Interviewer: The target is a type II toxin-antitoxin system RelE/ParE family toxin from Devosia.

Target sequence: MKQRSVILLESAKRDLRDLTIWLAKEVSPAVARRYVDNVQSRIATLHLGAERGTIRDAGRALRVIGILPRTSLVFSVDDSHVYILRVLHGGQLFEFDDGDDQVDP

Starting minibinder: MSNLEYLKSLFGDFEEFRELIKKYEEAYKKGESLEEPFDELFFFILDNSNKGFSPEEISNAFQAISALAVAYDKPEYLLDA

Predicted starting complex, target first:
Amino acid sequence: MKQRSVILLESAKRDLRDLTIWLAKEVSPAVARRYVDNVQSRIATLHLGAERGTIRDAGRALRVIGILPRTSLVFSVDDSHVYILRVLHGGQLFEFDDGDDQVDP
Amino acid sequence: MSNLEYLKSLFGDFEEFRELIKKYEEAYKKGESLEEPFDELFFFILDNSNKGFSPEEISNAFQAISALAVAYDKPEYLLDA
């Protein structure tokens, strides 16, 4: 199993920051802290076994996995790194280049 | 201990952190937006969370910075010395 360094891209860091702010204000700082802890723990598991999830953007080779009930990661993988592009919460949309692949009889 | 003082107690030995705290405190004194200084502190915690800190220390750090997020939308709290 290949080991890789996990790198949060700026867009993913902003996603986490936005979620933290939202939870802190709408619920509490304690809830925000626990959610961030959980997300970081799940992201860290990509250190090993990062070649998982559905490849959704053929042009960018982006992968998607669900990590918590309403949280998904968008990421890419090369030989030595996992790049976390987005941390999507709730019904957030991300544009994927895979609409033509859904039906192929 | 205030949320900002907690973060200083935890990360104060990092030169990068001291620079980020200076930026935060200067923006606070000038009545400027705290959004960018807050982002830099938040990213610092994310980037350094596994550098010899216990899980509880890091979890408390995220709670502290989350509390700062609640306060910074109300400048009167931030200007109250």

Designer: All structures and binding effects here are computed predictions, not measurements.

Interviewer: What happens with Leu46Asn? The binder's leucine, in helix 3, rests against target Lys13 and Leu16.

Designer: It is predicted to impair binding severely. No reliable bound arrangement emerges, probably because a polar amide is a poor partner for Leu16 and the hydrocarbon stem of Lys13.

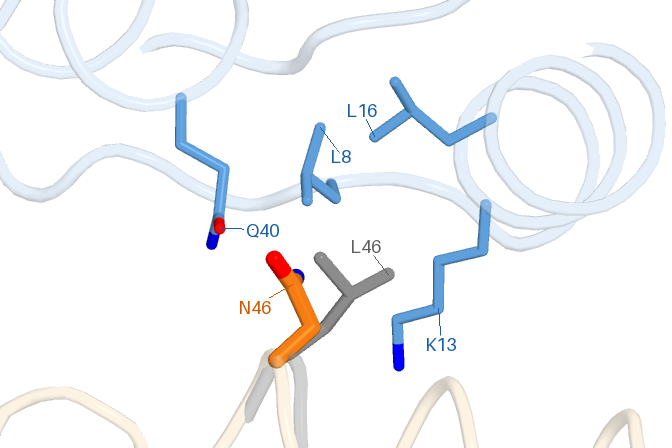
Leu46Asn overlaid on the earlier pose, with the old side chain gray, the new one orange, and target Leu8, Lys13, Leu16 and Gln40 blue. Only one of the repeated predictions is pictured each time, with dashes for its possible hydrogen bonds; the text counts only contacts that most of the models share.

Interviewer: On the same helix, Phe42 lies against target Leu16, Arg17 and Thr20. What about Phe42Asp?

Designer: The predicted effect is strongly negative, and the complex becomes uncertain. Aspartate could in principle pair with Arg17, but it likely cannot replace the ring's broad nonpolar surface.

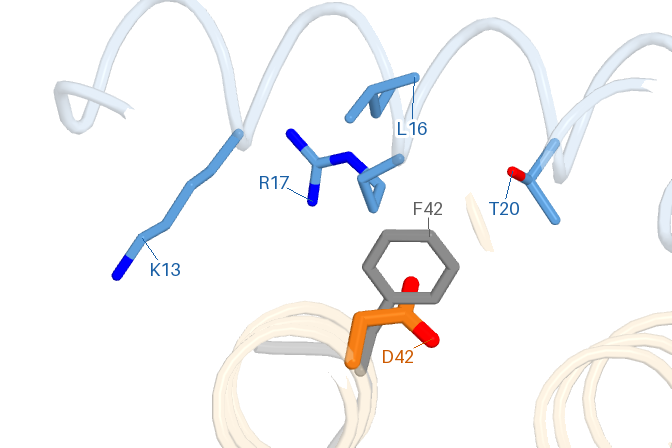
Phe42Asp overlaid on the earlier pose, near target Leu16, Arg17 and Thr20.

Interviewer: Ser66, in the binder's helix 4, touches target Pro29. How does Ser66Gln fare?

Designer: It is expected to hurt badly. The mutant has no dependable placement on the target, perhaps because glutamine is too long for the space beside the proline.

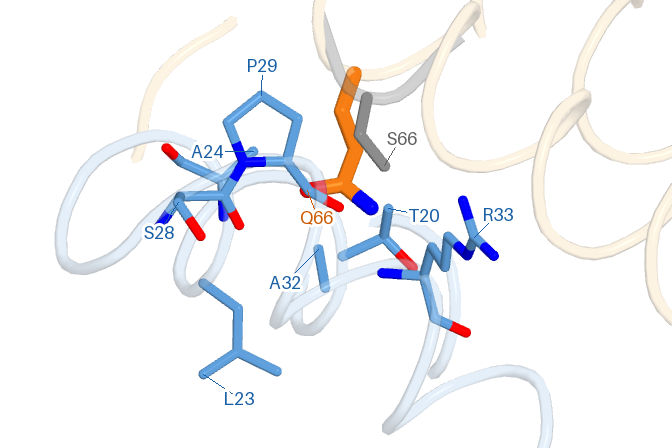
Ser66Gln overlaid on the earlier pose, near target Ala24, Pro29 and Ala32.

Interviewer: And Ser66Ala, at that same contact with Pro29?

Designer: This swap is predicted to improve binding, and the mutant becomes the running best. Alanine still touches Pro29. It is small, favors helices and has no hydroxyl to bury, which plausibly suits a tight, nonpolar spot.

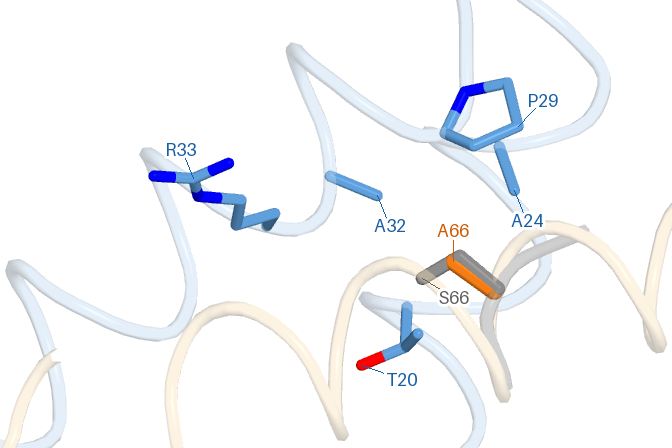
Ser66Ala with target Ala24, Pro29 and Ala32.

Interviewer: The binder's loop residue Asp73 leans on target Lys25 and forms a salt bridge with it. What does Asp73Phe do?

Designer: The predicted effect is large and negative, with no trustworthy pose. Phenylalanine cannot pair with the lysine, but the bulky ring may also disturb the loop, so the lost charge need not be the cause.

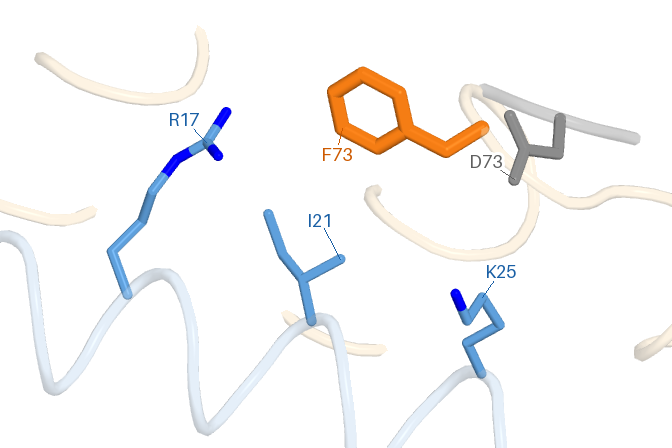
Asp73Phe with target Arg17, Ile21 and Lys25.

Interviewer: Back in helix 4, Phe62 contacts target Val36 and Gln40. What about Phe62Trp?

Designer: It is expected to help, and joins Ala66 in the running best. Tryptophan keeps those contacts, reaches target Arg33 and hydrogen-bonds to Gln40, something phenylalanine's ring cannot do. That bond may explain the gain, though other contacts shift too: binder Ser49 also bonds to Gln40 and binder Asp39 pairs with target Arg14, while binder Gln63 loses its hydrogen bond to Arg33.

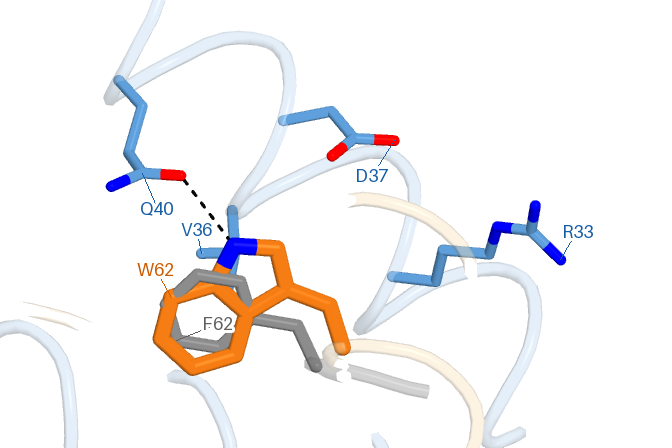
Phe62Trp with target Arg33, Val36, Asp37 and Gln40.

Interviewer: The binder's Ala67 now only grazes target Pro29. How does Ala67Ile compare?

Designer: The predicted effect is neutral, so alanine stays. Isoleucine does settle against Pro29, but extra contact there apparently adds little.

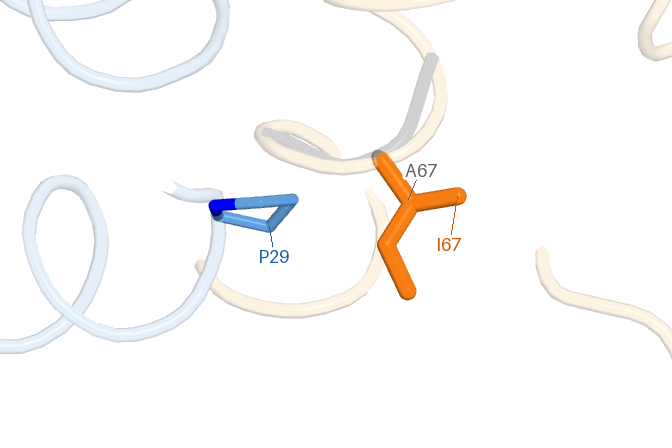
Ala67Ile with target Pro29.

Interviewer: What about Leu46Ala, replacing the leucine that meets target Lys13 and Leu16?

Designer: Binding is predicted to be greatly impaired. Alanine merely brushes target Leu8 and Gln40. Elsewhere, binder Asp39 loses its salt bridge to target Arg14, and binder Tyr72 its hydrogen bond to target Arg17. Taken with the asparagine mutant, this suggests the position needs both bulk and hydrophobicity.

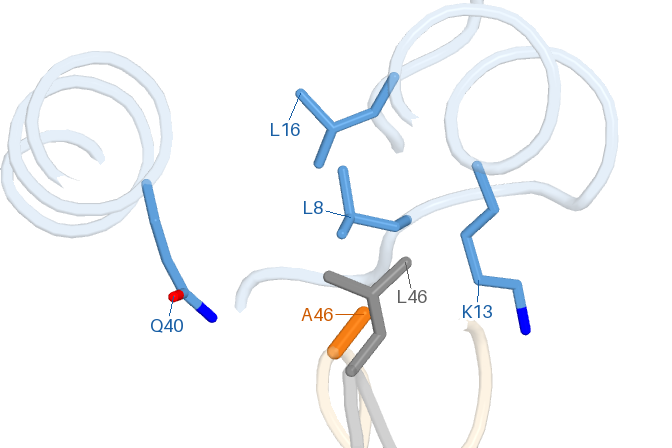
Leu46Ala with target Leu8, Lys13, Leu16 and Gln40.

Interviewer: Glu35, in helix 3, makes only glancing contact with target Arg17. What follows from Glu35Arg?

Designer: It is expected neither to help nor to hurt, and is not kept. The arginine finds no lasting partner, which may be why reversing the charge is tolerated. The same Asp39 and Tyr72 links disappear here, so their loss probably does not explain the Leu46Ala result.

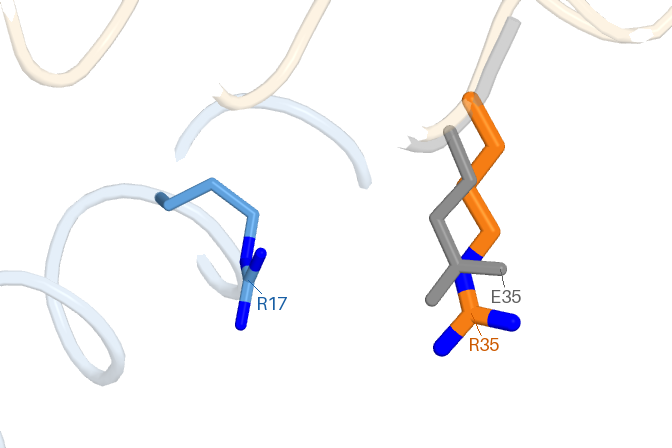
Glu35Arg with target Arg17.

Interviewer: The binder's Trp62 covers target Arg33, Val36 and Gln40, with a hydrogen bond to Gln40. And Trp62Asn?

Designer: Predicted binding is about the same, and tryptophan remains. Asparagine touches Val36 and hydrogen-bonds to target Asp37 and Gln40. A large ring therefore seems optional when polar bonds can compensate. Both residues offer Gln40 a bond that the original phenylalanine lacks.

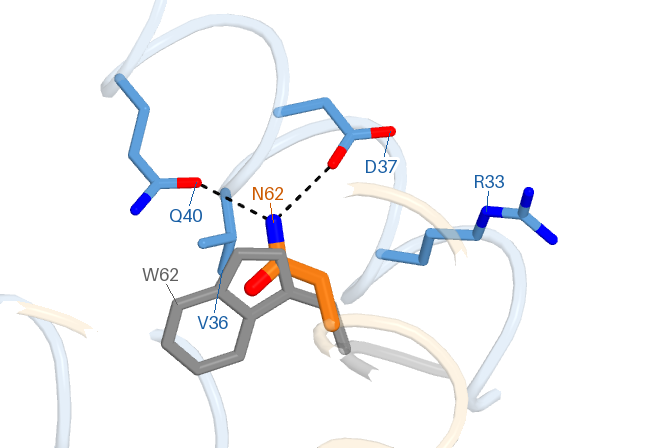
Trp62Asn with target Arg33, Val36, Asp37 and Gln40.

Interviewer: Asp39, in helix 3, forms salt bridges with target Arg14 and Arg17. What does Asp39Arg do?

Designer: It is expected to hurt a great deal, leaving the docking unresolved. The likely reason is that a positive charge now faces the target's arginines, turning attraction into repulsion.

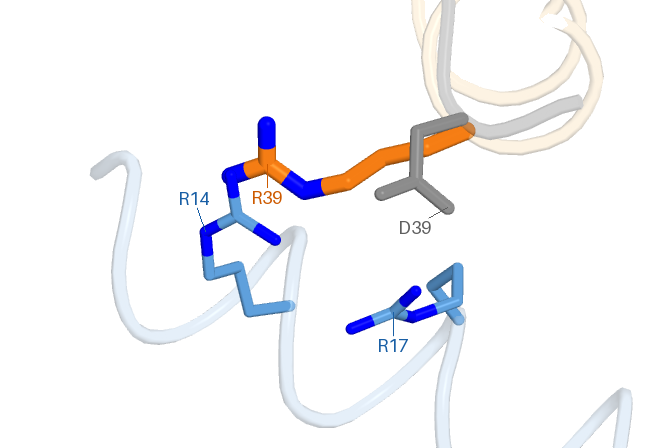
Asp39Arg overlaid on the earlier pose, near target Arg14 and Arg17.

Interviewer: What about Phe42Tyr together with Asp47Ala? The binder's ring sits on target Leu16, Arg17 and Thr20, and its aspartate pairs with target Lys13.

Designer: Together they are predicted to impair binding sharply, and no convincing complex forms. The added hydroxyl could crowd a snug site, or the missing salt bridge could matter. Neither swap appears alone, so their effects cannot be separated.

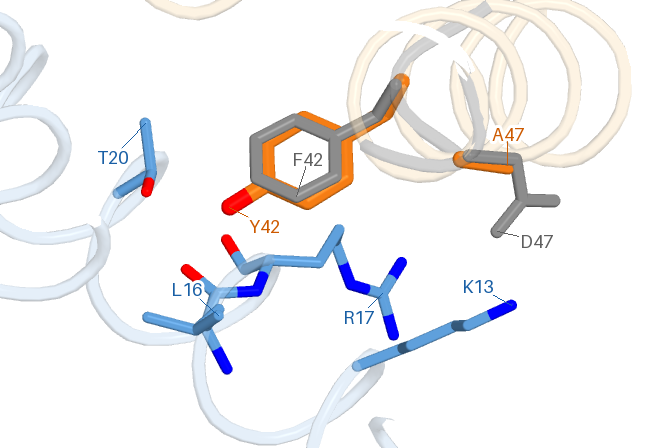
Phe42Tyr and Asp47Ala overlaid on the earlier pose, near target Lys13, Leu16, Arg17 and Thr20.

Interviewer: Ile45 is in helix 3 but has no persistent contact with the target. How does Ile45Val fare?

Designer: No real change is predicted, and isoleucine stays. Valine also remains clear of the target, and this modest trim seems tolerated, although binder Ser59 and Asn60 each lose a hydrogen bond to target Arg33.

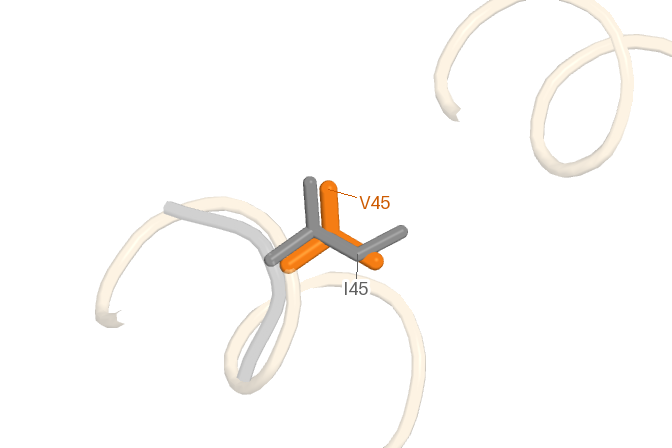
Ile45Val, with no target residue near enough to show.

Interviewer: Consider Glu40Gln with Tyr72Leu. The binder's Glu40, in helix 3, has no regular target partner. Its loop residue Tyr72 touches target Ile21 and hydrogen-bonds to target Arg17.

Designer: The predicted effect is positive, and both swaps enter the running best. The binder's new Gln40 still makes no sustained contact. Leu72 keeps Ile21, gives up the Arg17 bond and gains a backbone hydrogen bond with target Lys25. Binder Val70 gains one with Lys25 too, and binder Lys74 settles against Lys25 and target Glu26.

A better-seated loop is a plausible explanation, but neither swap can take the credit alone. Binder Asp73 also loses its salt bridge to Lys25, so that bridge appears dispensable in this arrangement.

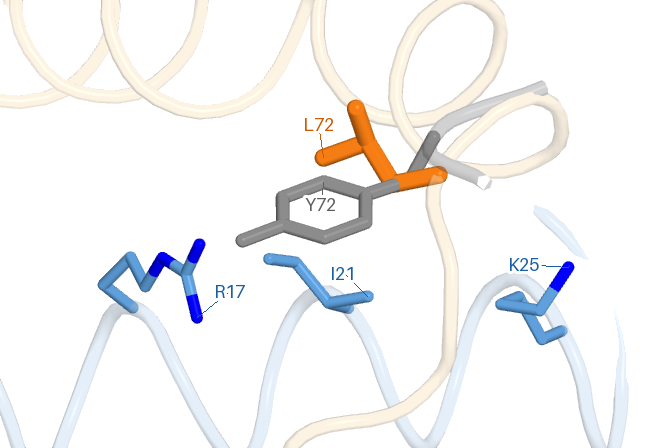
Tyr72Leu with target Arg17, Ile21 and Lys25.

Interviewer: Tyr28, in the binder's helix 2, has no consistent contact with the target. What about Tyr28Phe?

Designer: It is expected to make little difference and is not carried forward. Phenylalanine does not engage the target either, so the hydroxyl seems unimportant for predicted binding.

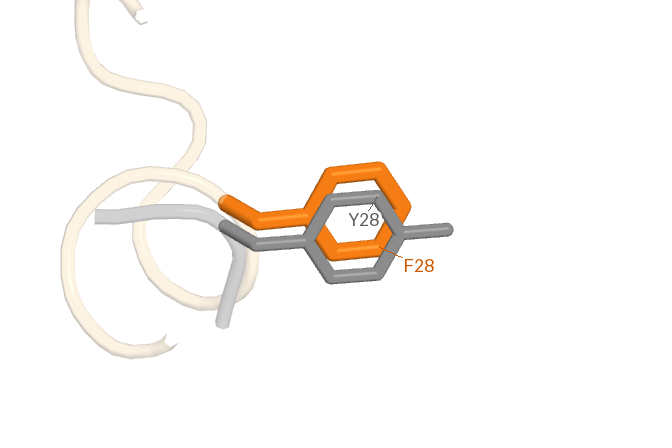
Tyr28Phe, with no target residue within drawing distance.

Interviewer: How about Glu35Arg combined with Val70Ala? The binder's Glu35 now forms a salt bridge with target Arg17. Val70, in helix 4, touches target Ala24 and Pro29 and has its backbone bond to Lys25.

Designer: Their joint predicted effect is roughly neutral, so the running best stands. Arg35 sits near the like-charged Arg17, but pairs with target Asp18 and touches target Ile21. Ala70 keeps only Ala24, and binder Lys74 stops resting on Lys25 and Glu26. Gains and losses may cancel, though each swap's share is unknown.

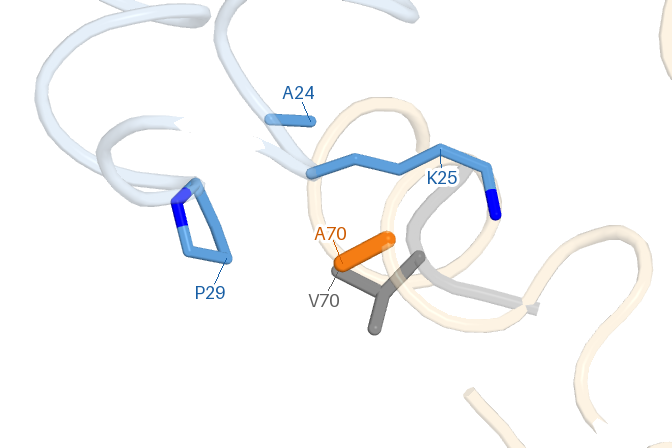
Val70Ala with target Ala24, Lys25 and Pro29.

Interviewer: And Asp47Ile with Lys74Glu? The binder's Asp47 pairs with target Lys13, while Lys74 lies against target Lys25 and Glu26 and forms a salt bridge with Glu26.

Designer: The pair is expected to hurt heavily, with no credible bound pose. Both salt bridges become impossible, and the new glutamate could repel Glu26. Each mutant lacking Asp47 fares badly in the predictions, which hints that it matters, but each carries another swap that could be responsible.

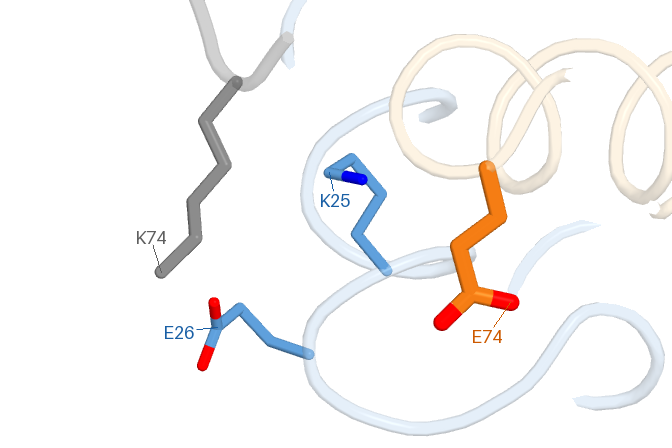
Lys74Glu overlaid on the earlier pose, near target Lys25 and Glu26.

Interviewer: Which design comes out best overall?

Designer: The one carrying Glu40Gln, Phe62Trp, Ser66Ala and Tyr72Leu. It is predicted to bind far better than the starting design, with a confidently modelled interface.

Its sequence: MSNLEYLKSLFGDFEEFRELIKKYEEAYKKGESLEEPFDQLFFFILDNSNKGFSPEEISNAWQAIAALAVALDKPEYLLDA

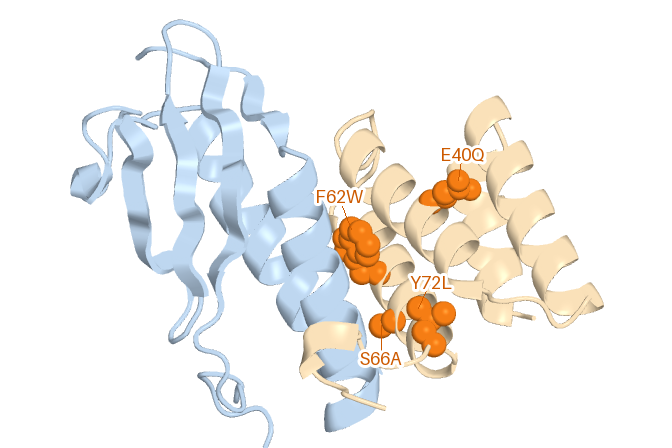
The final complex, with the target pale blue, the binder pale orange and the side chains that differ from the start as orange spheres.

Interviewer: So what does this target want from a binder?

Designer: The predictions favor substantial hydrophobic side chains on helix 3: Phe42 against target Leu16, Arg17 and Thr20, and Leu46 against target Leu8, Lys13, Leu16 and Gln40. Beside them they favor acids facing the target's positive charges, with Asp39 at Arg17 and, less certainly, Asp47 at Lys13.

On helix 4, they favor a small nonpolar residue at 66, beside target Pro29, and a side chain at 62 that can touch target Val36 while hydrogen-bonding to target Gln40. Tryptophan and asparagine both serve. In the following loop, the best model has Leu72 on target Ile21, backbone bonds to target Lys25, and Lys74 paired with target Glu26, although those features are not assessed separately.

The predictions disfavor a small or polar residue at binder position 46, aspartate at 42, arginine at 39, glutamine at 66 and phenylalanine at 73. The swaps at 28, 35, 45 and 67 bring no predicted gain.